# Mutating a nanobody against an XRE family transcriptional regulator

Target, a bacterial XRE family transcriptional regulator: MTAEPEERAEAQSTERNHGPQPIAALLERHGLKPSQLVEASGEQLTHKMVARAVKGRELTANVRGKVLRALNAASGESYAERDLFTYTPRS

Starting nanobody, numbered sequentially along the chain: EVQLVESGGGLVQAGGSLRLSCAASGSIGSIDDMGWYRQAPGKQRVVVASITSDGTTEYSNSVKGRFTISRDNAKNTVYLQMNSLKPEDTAVYYCWLFLEDYSSYWGQGTQVTVSS

Computed backbone of the complex, before any changes:
């Protein structure tokens, strides 16, 4: 397979925008602010990373994992990544 | 304190149009992103459309070509023009905004009902 035009076009952007993500609604459901995820994280999660998660600016798999663990810690729930984000890393 | 005031919802026949508005007021810093989510009965609240401060838009696949998001930065207001409405568009529509200080706010929701 020689070309992946959809992936190639998107790879030329250093910051893909998927629009607001399901995590925004989850934060509202739990009464959580982005800053509370930062405070609940033991993994150096930043406000900018959480903002990107909410706004749908594409995150690496590692950062998505940090956001997920922070949300589960702050909410007491056991969400999966597909509950927070509409996109997945390309393999 | 930020307050969001939504308007424009209601009952409309399939194929019809509605225009939603959401005005932000109060102690507002710089608004980064604005958008609309919707929630049908028994479903999760999902994104419909969004617009950045520089005018970049995103739409869910289910509304592309039918809905148009716009904003008036001078009035801190976001709009959603909904054309060619279908019964599956029936939901409570929530406006949403995200400020540059990382805070976000939701409107109280406005009902849109599309009859067949």
């Amino acid at each position: 397979m020689t070309a992946e035009p959809e992936e190639r076009a998107e790879a030329q952007s250093t910051e893909r925008n998927h629009g607001p993500q399901p995590i925004a609604a989850l934060l509202e459901r739990h009464g959580l602010k982005p800053s509370q995820l930062v405070e609940a994280s033991g993994e150096q999660l930043t406000h900018k990373m959480v903002a990107r998660a909410v706004k749908g600016r594409e995150l690496t798999a590692n950062v998505r994992g940090k956001v997920l663990r922070a949300l589960n810690a702050a909410s007491g729930e056991s969400y999966a990544e597909r509950d927070l984000f509409t996109y997945t890393p390309r393999s | 304190e930020v307050q969001l005031v939504e308007s424009g919802g209601g009952l409309v026949q399939a194929g019809g149009s509605l225009r939603l508005s959401c005005a932000a007021s109060g102690s507002i810093g710089s608004i980064d992103d604005m958008g609309w989510y919707r929630q049908a009965p028994g479903k999760q609240r999902v994104v419909v459309a969004s617009i950045t401060s520089d005018g970049t838009t995103e739409y869910s696949n289910s509304v592309k070509g039918r809905f148009t998001i716009s904003r008036d930065n001078a009035k801190n207001t976001v709009y959603l023009q909904m054309n060619s409405l279908k019964p599956e568009d029936t939901a409570v529509y929530y406006c949403w905004l995200f400020l540059e200080d990382y805070s976000s706010y939701w409107g109280q929701g406005t009902q849109v009902t599309v009859s067949s």

All structures and outcomes described here came from computation, not measurement.

## p.Phe98Trp and p.Tyr102Phe

Together, p.Phe98Trp and p.Tyr102Phe greatly reduced predicted binding. In the starting nanobody's CDR3, Phe98 lay against the target's helical residues Ala51, Val54 and Lys55, and Tyr102 against its His47, Lys48 and Ala51. The variant had no reliable pose. Tryptophan may have been too bulky, but the pairing left the cause open.

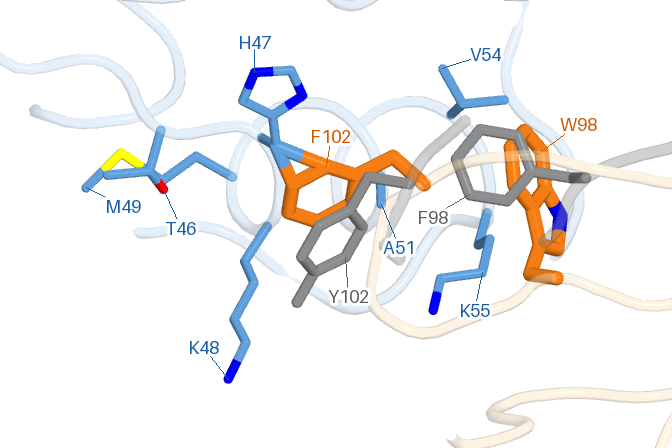
p.Phe98Trp and p.Tyr102Phe near target His47, Ala51 and Lys55, with old side chains gray, new ones orange and target residues blue. The close-ups each come from a single predicted structure, whose polar contacts are dashed; the description keeps to bonds found in a majority of the models.

## p.Phe98Ser

On its own, p.Phe98Ser caused a large predicted loss. Small, polar serine could hardly replace a ring covering target Ala51, Val54 and Lys55, which probably explained why no dependable complex emerged.

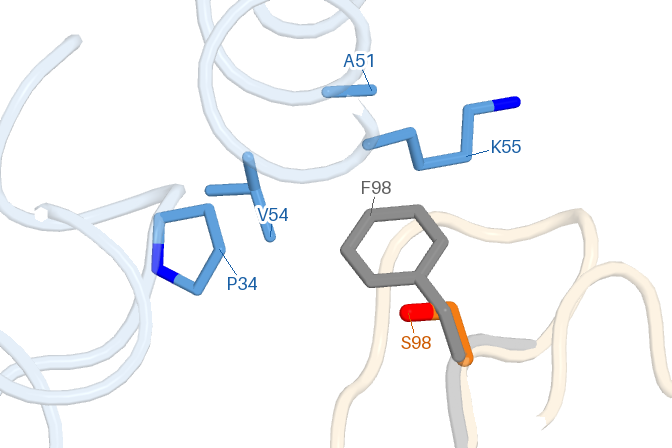
p.Phe98Ser, overlaid on the earlier pose, near target Ala51, Val54 and Lys55.

## p.Thr56Tyr

The CDR2 mutation p.Thr56Tyr was expected to hurt binding badly. Thr56 had only grazed Asn17 in a target loop, yet the tyrosine variant could not be placed with confidence. The site may have lacked room for a ring.

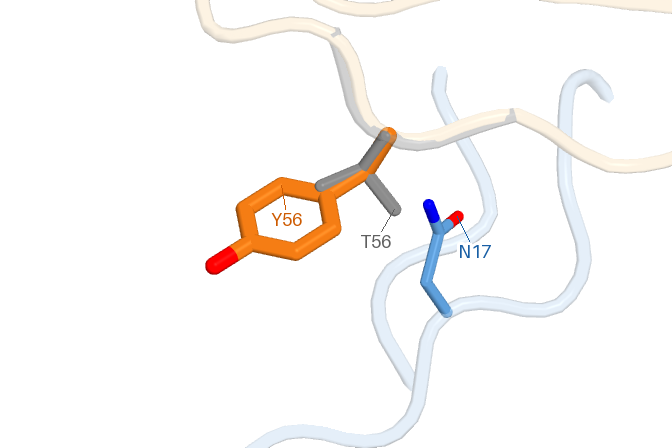
p.Thr56Tyr, overlaid on the earlier pose, near target Asn17.

## p.Trp96Val and p.Tyr102Asn

With p.Trp96Val and p.Tyr102Asn, predicted binding fell sharply. The nanobody's Trp96 had spanned target Pro20 and Val54, while its Tyr102 covered the His47 patch. Removing both CDR3 aromatics presumably cost much of the packing surface, and the pose became uncertain.

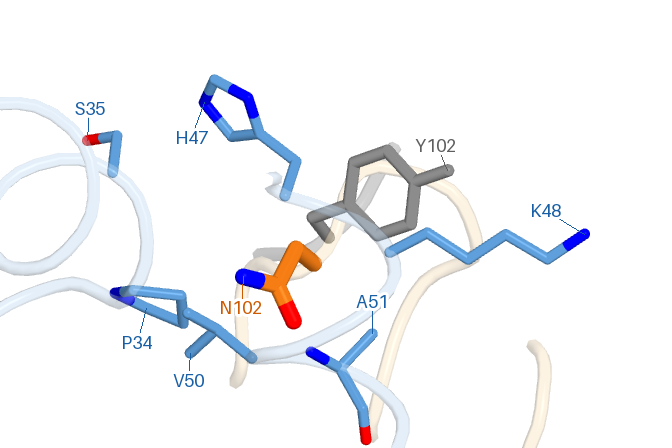
p.Tyr102Asn, overlaid on the earlier pose, near target His47, Lys48 and Ala51.

## p.Thr52Asp

A large predicted loss followed p.Thr52Asp in CDR2. Threonine had made only glancing contact with target Asn17 and Arg57. Although an acid near arginine might seem attractive, no reliable pose resulted, and those faint contacts did not explain why.

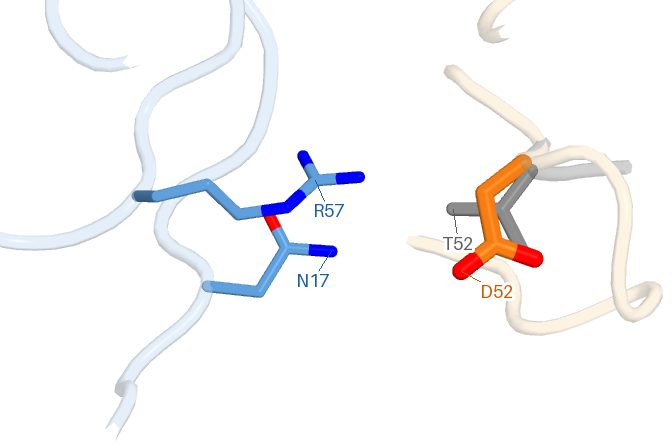
p.Thr52Asp, overlaid on the earlier pose, near target Asn17 and Arg57.

## p.Asp32Leu and p.Thr56Glu

Combining p.Asp32Leu with p.Thr56Glu strongly reduced predicted binding. Asp32 in CDR1 had formed a salt bridge with target Lys55, which leucine cannot do, and glutamate brought length and charge to the position beside target Asn17. Either could have left the complex ill defined.

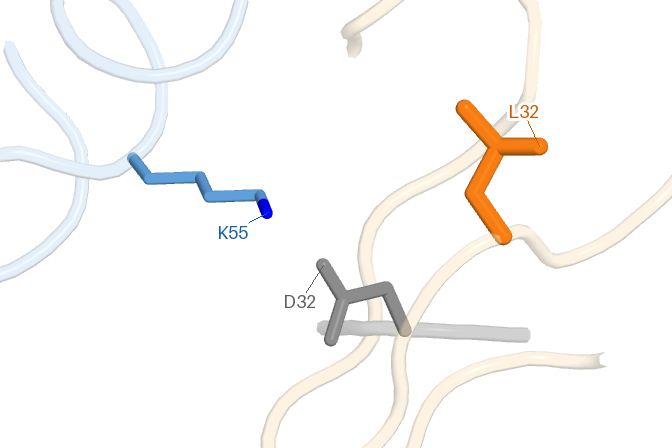
p.Asp32Leu near target Lys55.

## p.Phe98Met and p.Tyr102Asp

The pair p.Phe98Met and p.Tyr102Asp was expected to hurt considerably. Both CDR3 rings around target Ala51 were gone, and no trustworthy pose remained. Flexible methionine and short, charged aspartate were probably poor substitutes for flat packing surfaces.

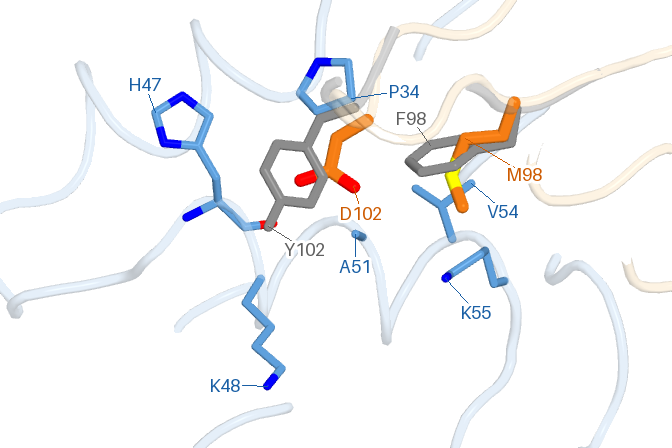
p.Phe98Met and p.Tyr102Asp, overlaid on the earlier pose, near target His47, Ala51 and Lys55.

## p.Asp32Lys and p.Phe98Gly

Predicted binding was greatly reduced by p.Asp32Lys with p.Phe98Gly. Both original residues had engaged target Lys55. Lysine put a like charge in place of its salt-bridge partner, and glycine removed the ring beside it, plausibly explaining the lack of a convincing pose.

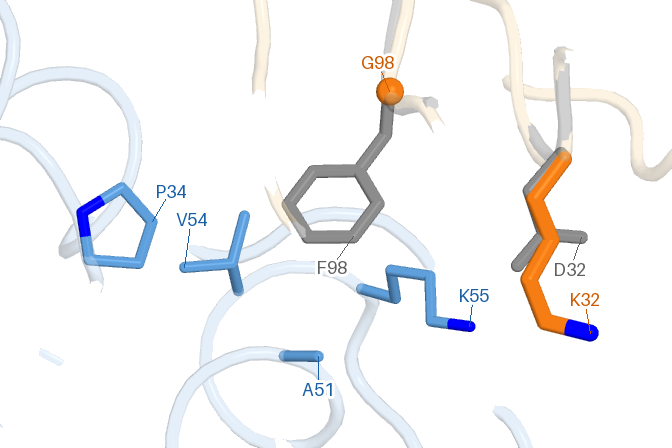
p.Asp32Lys and p.Phe98Gly, overlaid on the earlier pose, near target Val54 and Lys55.

## p.Asp32Glu and p.Asp33Asn

Two CDR1 mutations, p.Asp32Glu and p.Asp33Asn, gave a large predicted loss. The nanobody's Asp33 had rested against target Lys55 and formed a salt bridge with target Arg57. Glutamate kept the charge at 32, whereas asparagine removed it at 33, making the latter the likelier reason for the unreliable pose. The starting nanobody remained the working design.

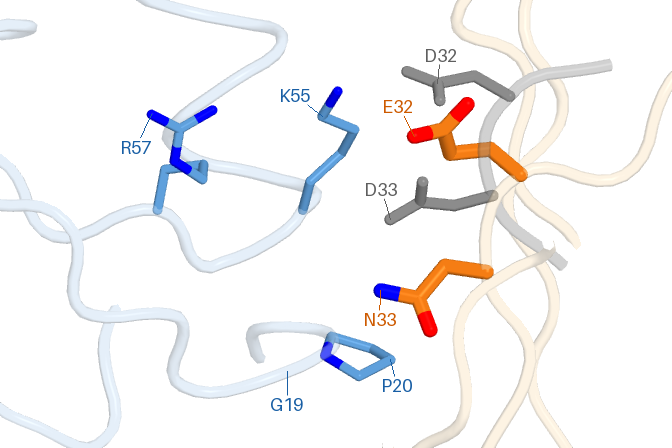
p.Asp32Glu and p.Asp33Asn near target Lys55 and Arg57.

## p.Asp32Glu and p.Glu58Asn

Pairing p.Asp32Glu with p.Glu58Asn improved predicted binding. Glu32 preserved the salt bridge to target Lys55. In CDR2, Glu58 had simply lain against target Asn17 and Gly19, whereas Asn58 hydrogen-bonded to the Asn17 backbone and still touched Gly19. A short amide suits exposed backbone, though its contribution was not isolated. Both mutations entered the working design.

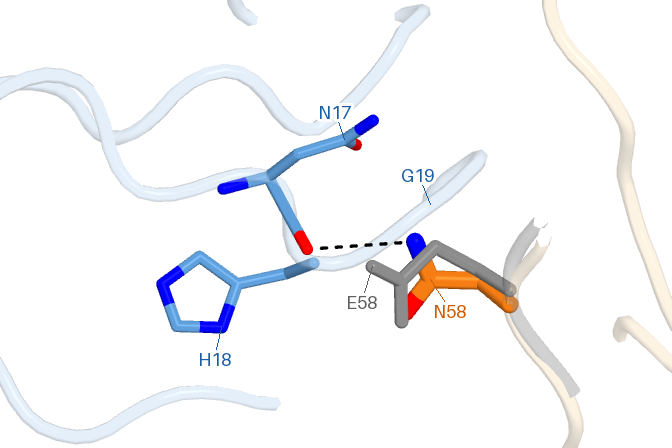
p.Glu58Asn near target Asn17, His18 and Gly19.

## p.Thr56Ser

Adding p.Thr56Ser produced a predicted gain and was carried forward. Threonine had brushed target Asn17, while serine made no persistent target contact, so no new interaction explained the result. Alongside the tyrosine and glutamate variants, it suggested a preference for a small side chain here.

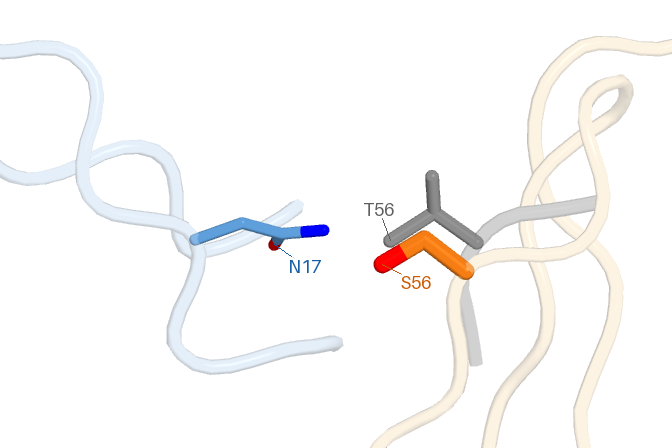
p.Thr56Ser near target Asn17.

## p.Asp33Glu and p.Ser104Gln

The combination of p.Asp33Glu and p.Ser104Gln was expected to help, and became the working design. In CDR3, Ser104 had made no lasting contact, but the longer Gln104 reached target Ala24 and Pro34 and hydrogen-bonded to the Ala24 backbone. The nanobody's Glu33 kept the bridge to target Arg57 but no longer lay against Lys55, and its Trp96 lost contact with target Val54. Glutamine's new interactions may have outweighed these losses.

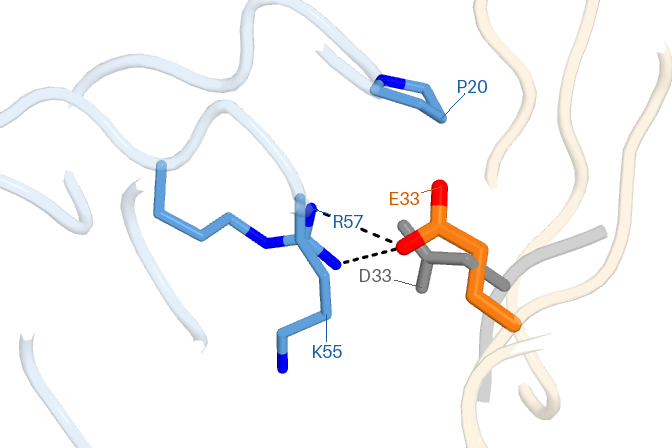
p.Asp33Glu near target Pro20, Lys55 and Arg57.

## p.Glu32Asp and p.Phe98Met

Introducing p.Glu32Asp and p.Phe98Met markedly reduced predicted binding, so neither was kept. Asp32 still formed a salt bridge with target Lys55 but lacked the packing that Glu32 had made there in the working design. Met98 touched target Val54 and Lys55 but missed Ala51, and the bridge from nanobody Glu33 to target Arg57 disappeared. Since the starting nanobody had accommodated Asp32, methionine was the stronger suspect.

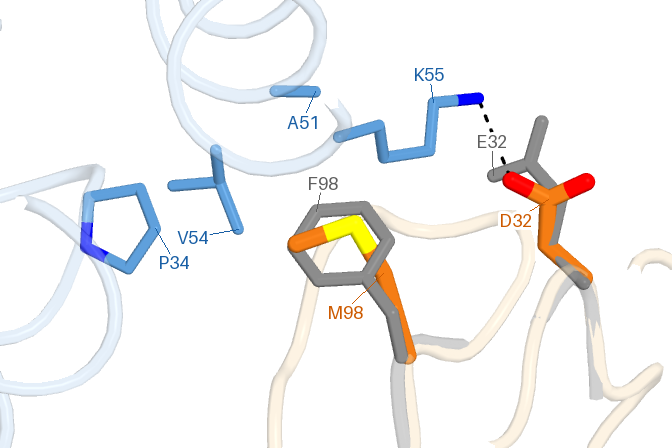
p.Glu32Asp and p.Phe98Met near target Ala51, Val54 and Lys55.

## p.Glu33Asp and p.Tyr102Phe

Predicted binding was improved by p.Glu33Asp with p.Tyr102Phe, and both joined the working design. Restored Asp33 regained contact with target Lys55 while keeping the Arg57 salt bridge. Phe102 covered target His47, Lys48 and Ala51 as tyrosine had, so the hydroxyl appeared dispensable. Neither mutation could be credited alone, but the result pointed toward Trp98 as the problem in the first variant.

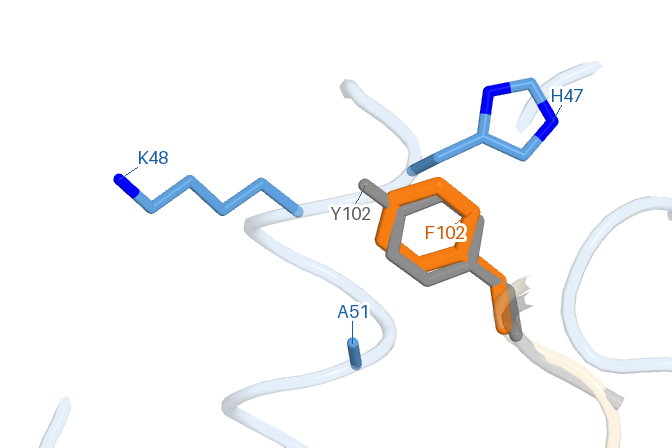
p.Tyr102Phe near target His47, Lys48 and Ala51.

## p.Ser50Thr and p.Asn58His

In CDR2, p.Ser50Thr and p.Asn58His brought a large predicted loss and were dropped. Ser50 had sat against target Pro20, and Asn58 had bonded to the backbone of target Asn17. Both replacements were bulkier and may have crowded this loop, but the pose was too uncertain to tell.

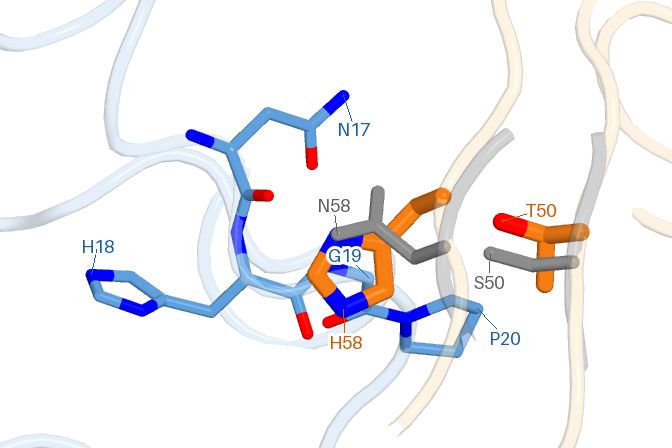
p.Ser50Thr and p.Asn58His near target Asn17, Gly19 and Pro20.

## p.Phe98Glu and p.Phe102Ile

Together, p.Phe98Glu and p.Phe102Ile were expected to hurt severely, and were not kept. The two rings had covered the target surface from His47 to Lys55. Glutamate's possible attraction to Lys55 and isoleucine's hydrophobicity apparently could not replace that packing, and no credible pose was found.

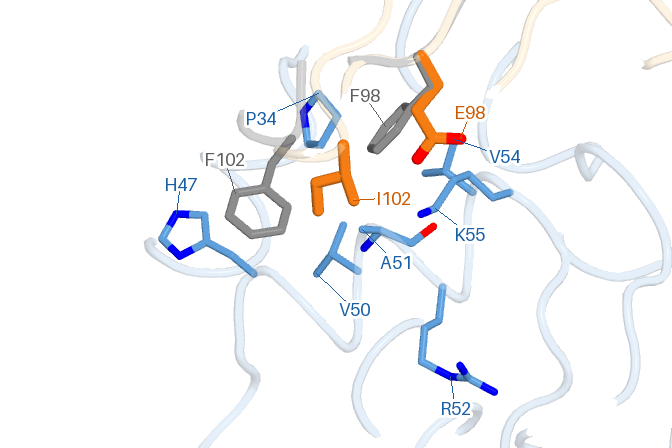
p.Phe98Glu and p.Phe102Ile, overlaid on the earlier pose, near target His47, Ala51 and Lys55.

## The resulting nanobody

The best design carried p.Asp32Glu, p.Thr56Ser, p.Glu58Asn, p.Tyr102Phe and p.Ser104Gln. Its predicted binding was greatly improved over the start, and its interface was modelled with confidence.

Final sequence: EVQLVESGGGLVQAGGSLRLSCAASGSIGSIEDMGWYRQAPGKQRVVVASITSDGSTNYSNSVKGRFTISRDNAKNTVYLQMNSLKPEDTAVYYCWLFLEDFSQYWGQGTQVTVSS

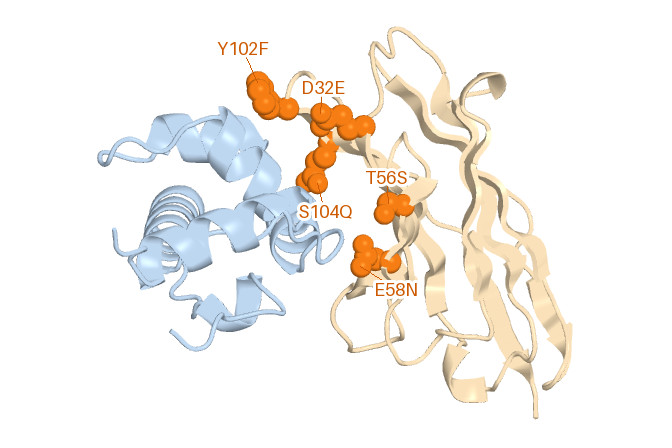
The final complex, with the target pale blue, the nanobody pale orange and side chains that differ from the start as orange spheres.

## What this target wants from a binder

The predictions favored aromatic CDR3 side chains against the target's helical surface: Phe98 over Ala51, Val54 and Lys55, and phenylalanine or tyrosine at 102 over His47, Lys48 and Ala51. They also favored acids at nanobody positions 32 and 33, facing target Lys55 and Arg57.

Target Pro20 was surrounded by nanobody Tyr37, Val47, Ser50 and Trp96. Tyr37 also bonded to the backbone of target Gln21, while framework Arg45 and Trp106 met the helix around target Ala25. None of these framework residues was varied. The nanobody's amides Asn58 and Gln104 supplied hydrogen bonds to the backbone of target Asn17 and Ala24, and a small serine was preferred at nanobody position 56.

The predictions argued against replacing the nanobody's Phe98 or introducing Asp52 or Tyr56. Less directly, because these mutations came in pairs, they discouraged losing either CDR1 charge, removing the ring at 96 or 102, and enlarging positions 50 and 58 together.